Mutations at a nanobody interface with serine acetyltransferase

The surface that the nanobody covered on its target, a serine acetyltransferase from Bacillota, consisted mostly of loops, with hydrophobic residues and glycines among acidic and basic side chains. All structures and changes in binding described here were computed, not measured. Each round mutated the parent sequence, meaning the best binder so far, and numbering runs sequentially along each chain.

Target sequence: MGCCDFIKADLYRYCGNTRIKDFIKQYLTAEGFRFSVWLRICCFAKKKIYTKYTIFPVALVFFKHYKYKYGYDISYNADIGPGLLIFHISNIVLAPKKVGKNMTISQGCTVGMVIKDGIKEFPIIGDNVYMAPGSKIIGGITVGNNVAVGTNCVLNKSVADDAVVVGIPGRVISYKGAKEYVNNSI

Starting nanobody: QVQLQESGGGLVQAGGSLRLSCTVSGRTPAVVILGWFRQAAGKGREFVAAMIWLFGETYHTDSVKGRFTISKDSAKNTMYLQMNSLKPEDTAVYYCAHRARGSMKFTPGTFDNWGQGTQVTVSS

Predicted complex (target, then binder):
Amino acid sequence: MGCCDFIKADLYRYCGNTRIKDFIKQYLTAEGFRFSVWLRICCFAKKKIYTKYTIFPVALVFFKHYKYKYGYDISYNADIGPGLLIFHISNIVLAPKKVGKNMTISQGCTVGMVIKDGIKEFPIIGDNVYMAPGSKIIGGITVGNNVAVGTNCVLNKSVADDAVVVGIPGRVISYKGAKEYVNNSI
Amino acid sequence: QVQLQESGGGLVQAGGSLRLSCTVSGRTPAVVILGWFRQAAGKGREFVAAMIWLFGETYHTDSVKGRFTISKDSAKNTMYLQMNSLKPEDTAVYYCAHRARGSMKFTPGTFDNWGQGTQVTVSS
């Protein structure tokens, strides 16, 4: 998939369409989408020599501007699948080893590492995961597909597909999944 | 409980090829790490290759990089190790292993479940 494919996938999550008018509308009205556009441009422009020294420096200025303005601590080097949806500003850290498609994340969420035996270990997260406001996914754990992490939950242990996780520390309360929270999935 | 079954081992001449299979049965999450380890006579188990099942992302130890390819068939719940350009030093019992922990440290102690192993012998 190329840069445009990722941007279209992200756009689809916000409005269910990928037309030019939908892009313009969401870019002007949705902070999360606006940020993800520059996140994707930076990610892809860095990879090729002719864009690395032309497009990338300009895109990096916009990326850093929105990163700081909206409080999204997300690296353009992070391995984040297509269809990223960010509901609200602010106070988001998204630093996985890898996250699949249709990641849905809200304000106050953290995906972060722990240090174990002197080594940084980052979460590996599947497809169609929903992180409710304030939820945390921490450490060298695996999170399956279609998992919902409840408001302010601290998930620090691996969970299977379809898990609904709540509490501090996180515990599985059902296997009903995240389908009700992950809309316009690709 | 996860169950692992290796197959495809045997005797092969140096420079030859062999494909190992590991069939996974039982309850498994989609985001797991499956790996291949090997144990030569009189040595401990050493890491060969691993895969993050859902994403197909692969890792290889340096001595097999470029010669061994790890792959999967999701429909059959089977992981493969295609071994090309085999050398006598590749002779070992090859084990399939499984873990749910997302660590990128590939040592025997980080894996939860093991298969019974399959013998690979490379004659000179």
């Amino acid at each position: 998939m190329g840069c445009c494919d990722f941007i279209k996938a992200d756009l689809y999550r916000y409005c269910g369409n990928t037309r030019i008018k939908d892009f313009i509308k969401q870019y002007l009205t949705a902070e999360g989408f606006r940020f993800s556009v520059w996140l994707r441009i930076c990610c892809f422009a860095k990879k090729k020599i002719y864009t690395k020294y032309t497009i990338f420096p300009v895109a990096l200025v916009f990326f850093k501007h929105y990163k700081y303005k909206y409080g999204y601590d997300i690296s353009y080097n992070a391995d984040i699948g297509p269809g990223l949806l960010i509901f609200h500003i602010s106070n988001i850290v998204l630093a996985p080893k890898k996250v699949g498609k249709n990641m849905t994340i809200s304000q106050g969420c953290t995906v972060g590492m722990v240090i174990k035996d002197g080594i940084k270990e980052f979460p590996i997260i599947g497809d169609n995961v929903y992180m409710a406001p304030g939820s945390k996914i921490i450490g060298g754990i695996t999170v399956g597909n279609n998992v919902a992490v409840g408001t302010n939950c601290v998930l620090n242990k691996s969970v299977a597909d379809d898990a609904v996780v709540v509490g501090i520390p996180g515990r599985v309360i059902s296997y009903k999944g995240a389908k009700e929270y992950v809309n316009n999935s690709i | 409980q996860v169950q692992l079954q290796e197959s495809g081992g045997g005797l092969v001449q140096a420079g030859g090829s062999l494909r190992l299979s590991c069939t996974v049965s039982g309850r498994t999450p989609a985001v797991v790490i499956l790996g291949w380890f090997r144990q030569a006579a009189g040595k401990g188990r050493e890491f060969v290759a691993a895969m993050i099942w859902l994403f197909g992302e692969t890792y290889h130890t340096d001595s097999v990089k470029g010669r061994f390819t790890i792959s999967k068939d999701s429909a059959k719940n089977t992981m493969y190790l295609q071994m090309n350009s085999l050398k006598p030093e590749d002779t070992a019992v090859y084990y399939c292993a499984h873990r749910a922990r997302g660590s990128m440290k590939f040592t025997p102690g980080t894996f939860d479940n093991w298969g019974q192993g399959t013998q690979v012998t490379v004659s000179s």

1. For L54Q, in CDR2, the prediction was a large gain in binding. Leucine had rested against target G126 and N145, whereas glutamine hydrogen-bonded to target D127 and N145, suggesting that an amide suited this polar patch. Binder Y59 also gained a hydrogen bond to target K97. The variant became the parent sequence.

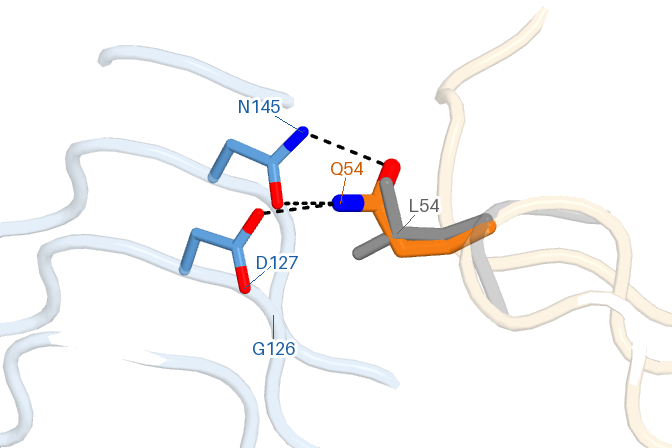
L54Q beside target G126, D127 and N145, with the old side chain gray, the new one orange and target residues blue. The close-ups each come from a single predicted structure, whose polar contacts are dashed; the text counts only contacts that most of the models share.

2. According to the model, P29F in CDR1 with G102S in CDR3 likely diminished binding. Phenylalanine extended proline's contact with target A160 to S158 and V159. Serine kept glycine's backbone hydrogen bond to target G140, added one to the F122 backbone and lay against I124. However, the pose shifted and binder V31 lost its hold on target I124 and T142, which may have outweighed these additions. Neither mutation was kept.

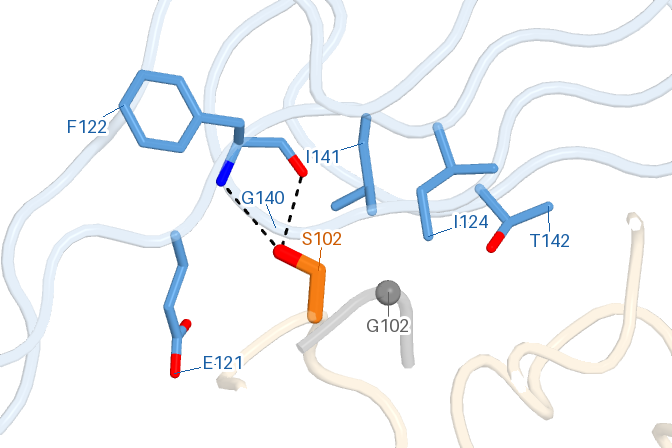
G102S with target F122, I124 and G140.

3. The computed consequence of V31L, in CDR1, was a large loss of binding. Valine had nestled against target I124, T142, V143 and G144, with a backbone hydrogen bond to T142. The leucine variant could not be placed reliably, perhaps because leucine's more distant branch fitted this site poorly. Valine stayed.

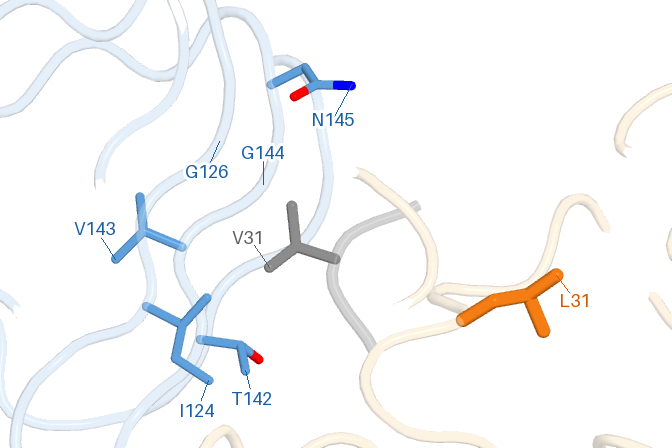
V31L laid onto the earlier pose, near target I124, T142, V143 and G144.

4. Once M104D was introduced in CDR3, binding was expected to decrease relative to the parent sequence. Methionine had lain against target K97. Aspartate formed a salt bridge with that lysine, but binder E57 lost its own, so the mutation apparently traded one ion pair for another while giving up nonpolar contact. Methionine was retained.

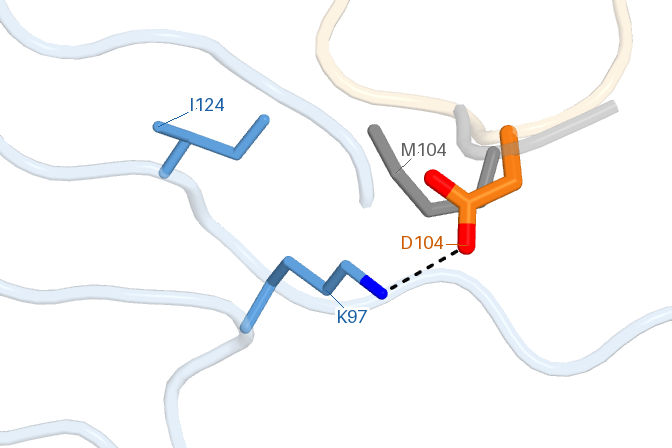
M104D with target K97 and I124.

5. With E57Y in CDR2 and R101H in CDR3, predicted affinity fell sharply. Glutamate had paired with target K97 and arginine with target E121, although each also sat near a like charge, target D79 and K116 respectively. No dependable structure emerged. Losing both salt bridges was a plausible cause, and the pair was discarded.

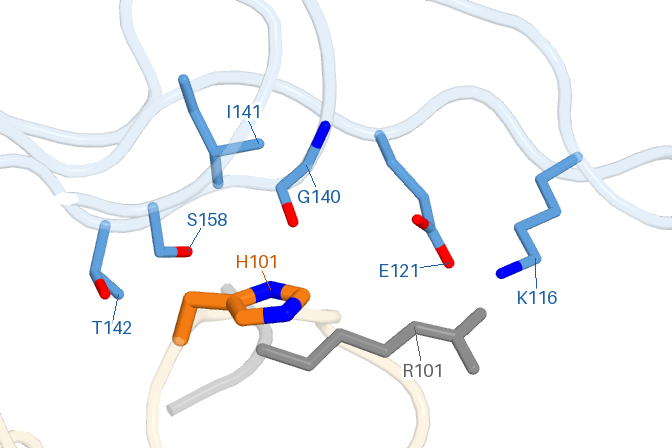
R101H superimposed on the earlier pose, near target K116 and E121.

6. The binder next received A30P in CDR1 and R101A, and the modelled outcome was a steep decline. A30 had only grazed target N145 and D161, while R101 had lain along target K116 and paired with E121. The variant's position was uncertain. Proline may have constrained the loop, or the missing arginine may again have mattered; the parent sequence stood.

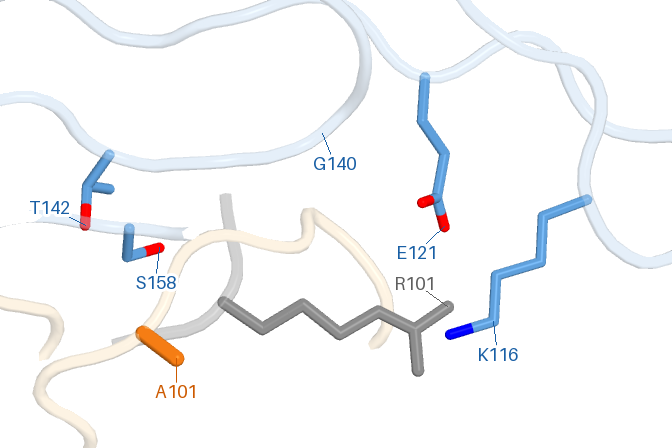
R101A with target K116 and E121.

7. For Y59L in CDR2 with G102L, the prediction was much weaker binding. Tyrosine had hydrogen-bonded to target K97, which leucine's side chain cannot do, and glycine had bonded to the target G140 backbone, where leucine might be crowded. Without a credible model of the complex, neither explanation could be checked. Both mutations were dropped.

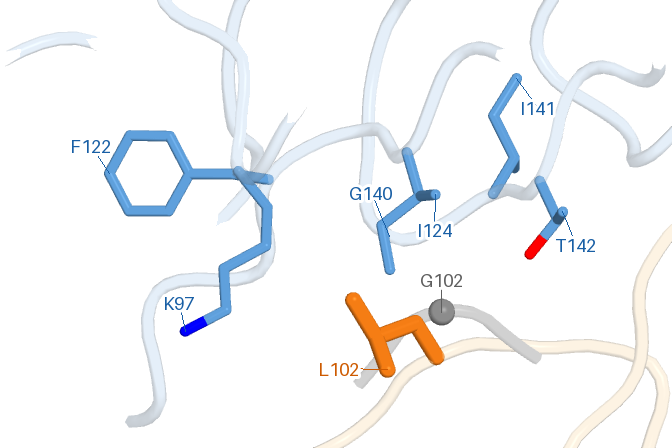
G102L with target F122, I124 and G140.

8. The model indicated that A30S with A100L, in CDR3, likely enhanced binding. Where alanine had hardly reached target D161, S30 hydrogen-bonded to it through both side chain and backbone. L100 preserved alanine's backbone hydrogen bond to target T142 and added one to S158. Either mutation could have been responsible, and both entered the parent sequence.

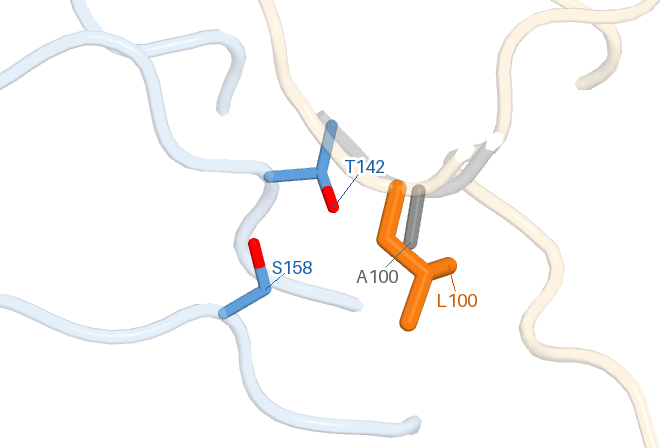
A100L with target T142 and S158.

9. P29F and G102S were tried again on this new parent sequence, and the computed consequence was a gain. F29, like proline, touched target A160. S102 kept the bond to target G140, directed its hydroxyl to the F122 and I141 backbones, and fitted against I124. Binder L100 settled against target S158, although S30 lost its backbone bond to target D161. Unlike in round 2, binder V31 kept its contacts, suggesting that S30, L100 or both helped accommodate the pair. Both mutations were carried forward.

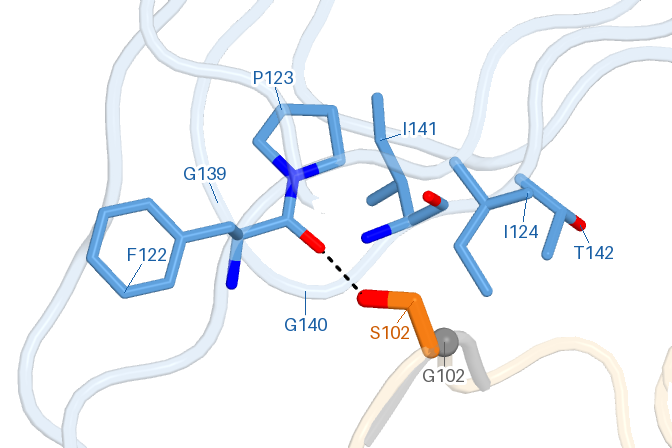
G102S with target F122, I124, G140 and I141.

10. Once F55L in CDR2 and S102D were introduced, binding was expected to drop far below that of the parent sequence. F55 had covered target K98, G100, I124, I125 and G126, an area leucine would struggle to match. Aspartate replaced serine's hydrogen-bond donor with a negative charge near the target backbone and E121. Either could explain why no convincing complex was found, and neither was kept.

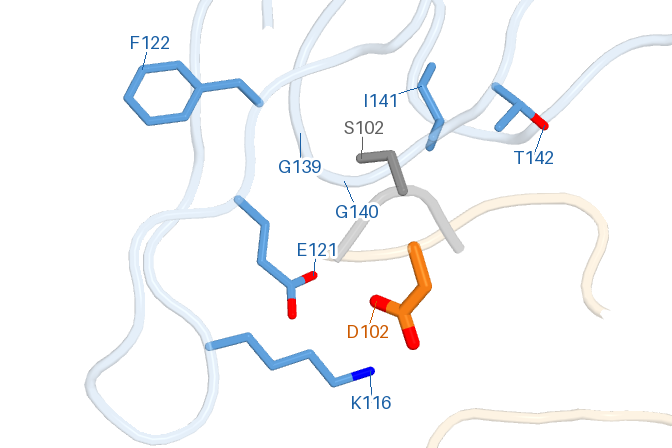
S102D overlaid on the earlier pose, near target E121, F122, G140 and I141.

11. With S30D alone, predicted affinity fell steeply. Serine had hydrogen-bonded to target D161, and aspartate would set one carboxylate against another. Repulsion was the likely cause, though the variant gave no trustworthy structure to confirm it. Serine remained.

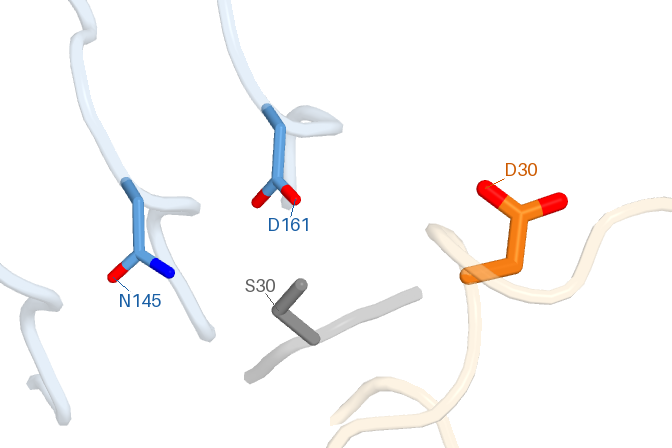
S30D laid onto the earlier pose, near target N145 and D161.

12. Two CDR3 mutations, L100Q and S103A, were made together, and the modelled outcome was a decline. Glutamine retained a backbone hydrogen bond to target T142 but lost leucine's contacts with S158. Alanine still touched target E121 but lacked the hydroxyl that had bonded to it. Both losses may have contributed, and the parent sequence was unchanged.

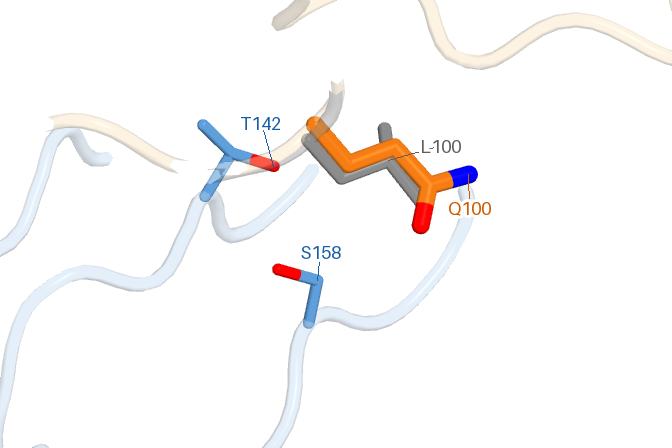
L100Q with target T142 and S158.

13. For F55Q with S102L, the prediction was far weaker binding. Glutamine removed the aromatic ring lying over target I124 and its neighbours, while leucine removed the hydroxyl bonded to the target F122 and I141 backbones. The model could not settle on a placement, so the two effects remained unresolved. The pair was set aside.

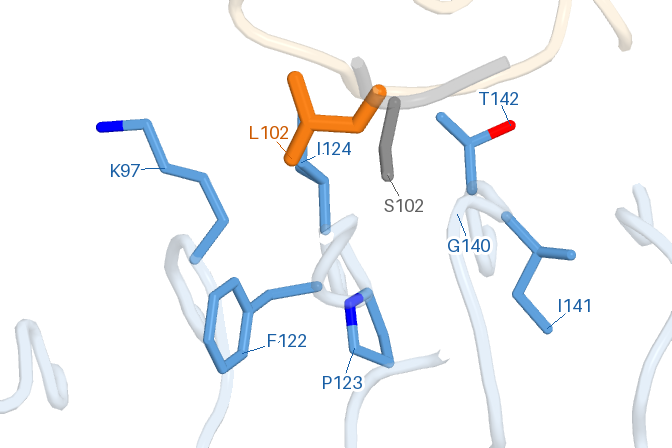
S102L superimposed on the earlier pose, near target F122, I124, G140 and I141.

14. By the model's account, L100Y likely diminished binding greatly. Tyrosine lost leucine's backbone hydrogen bonds to target T142 and S158 and merely brushed G140, while binder F55 lost contact with target G126. Since alanine, leucine and glutamine had all bonded to T142, the ring was probably too bulky to let the backbone approach. Leucine was retained.

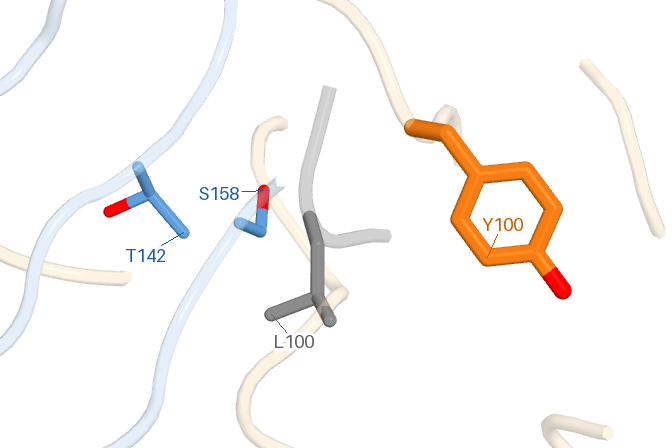
L100Y with target T142 and S158.

15. The computed consequence of V31Q with S102V was a loss of binding. Q31 kept most of valine's contacts, exchanging target G144 for G126, so a longer side chain could fit here. V102 held the backbone bond to target G140 and reached K97, but lacked serine's bonds to F122 and I141. Binder M104 lost target K97 and binder F55 lost target G126. A new salt bridge from binder K105 to target D117 apparently did not compensate, and neither mutation was adopted.

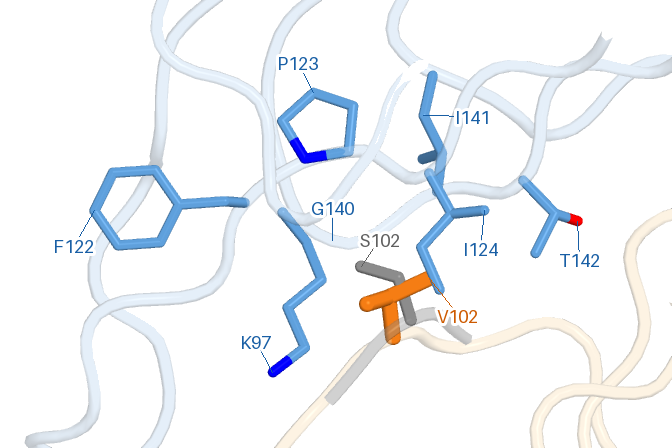
S102V with target K97, F122, I124, G140 and I141.

The best design was that of round 9, carrying P29F, A30S, L54Q, A100L and G102S. It had a confidently modelled interface and was predicted to bind far better than the starting nanobody.

Final nanobody: QVQLQESGGGLVQAGGSLRLSCTVSGRTFSVVILGWFRQAAGKGREFVAAMIWQFGETYHTDSVKGRFTISKDSAKNTMYLQMNSLKPEDTAVYYCAHRLRSSMKFTPGTFDNWGQGTQVTVSS

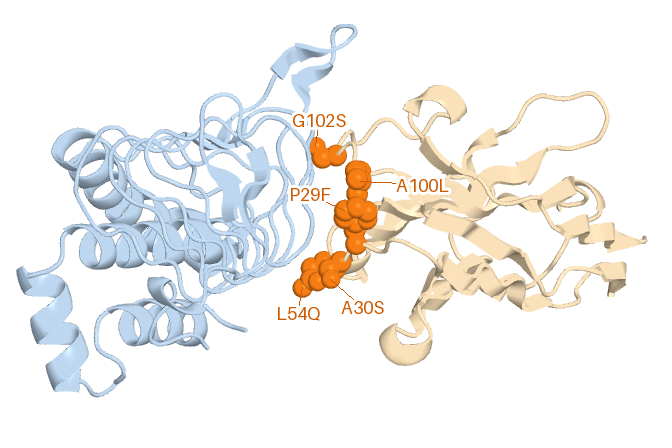
The final complex, with the target pale blue, the binder pale orange and side chains differing from the start as orange spheres.

On this target, the predictions favored a hydrophobic core of binder V31, I52 and F55 around target I124, with CDR3 hydrogen-bonded through its backbone to target G140, T142 and S158. Around that core they favored an amide at binder position 54 for target D127 and N145, and small hydroxyl side chains at 30, 102 and 103 for target D161, the F122 and I141 backbones, and E121 respectively. Leucine suited position 100, and F29 with S102 was favored only once S30 and L100 were present. Binder E57 and M104 at target K97, and binder R101 at target E121, appeared worth preserving.

The clearest mutations to avoid were V31L, S30D, L100Y and M104D, each predicted to weaken binding on its own. Replacing F55 or R101, or putting anything larger than serine at 102, was also disfavored, although these changes were only examined alongside other mutations.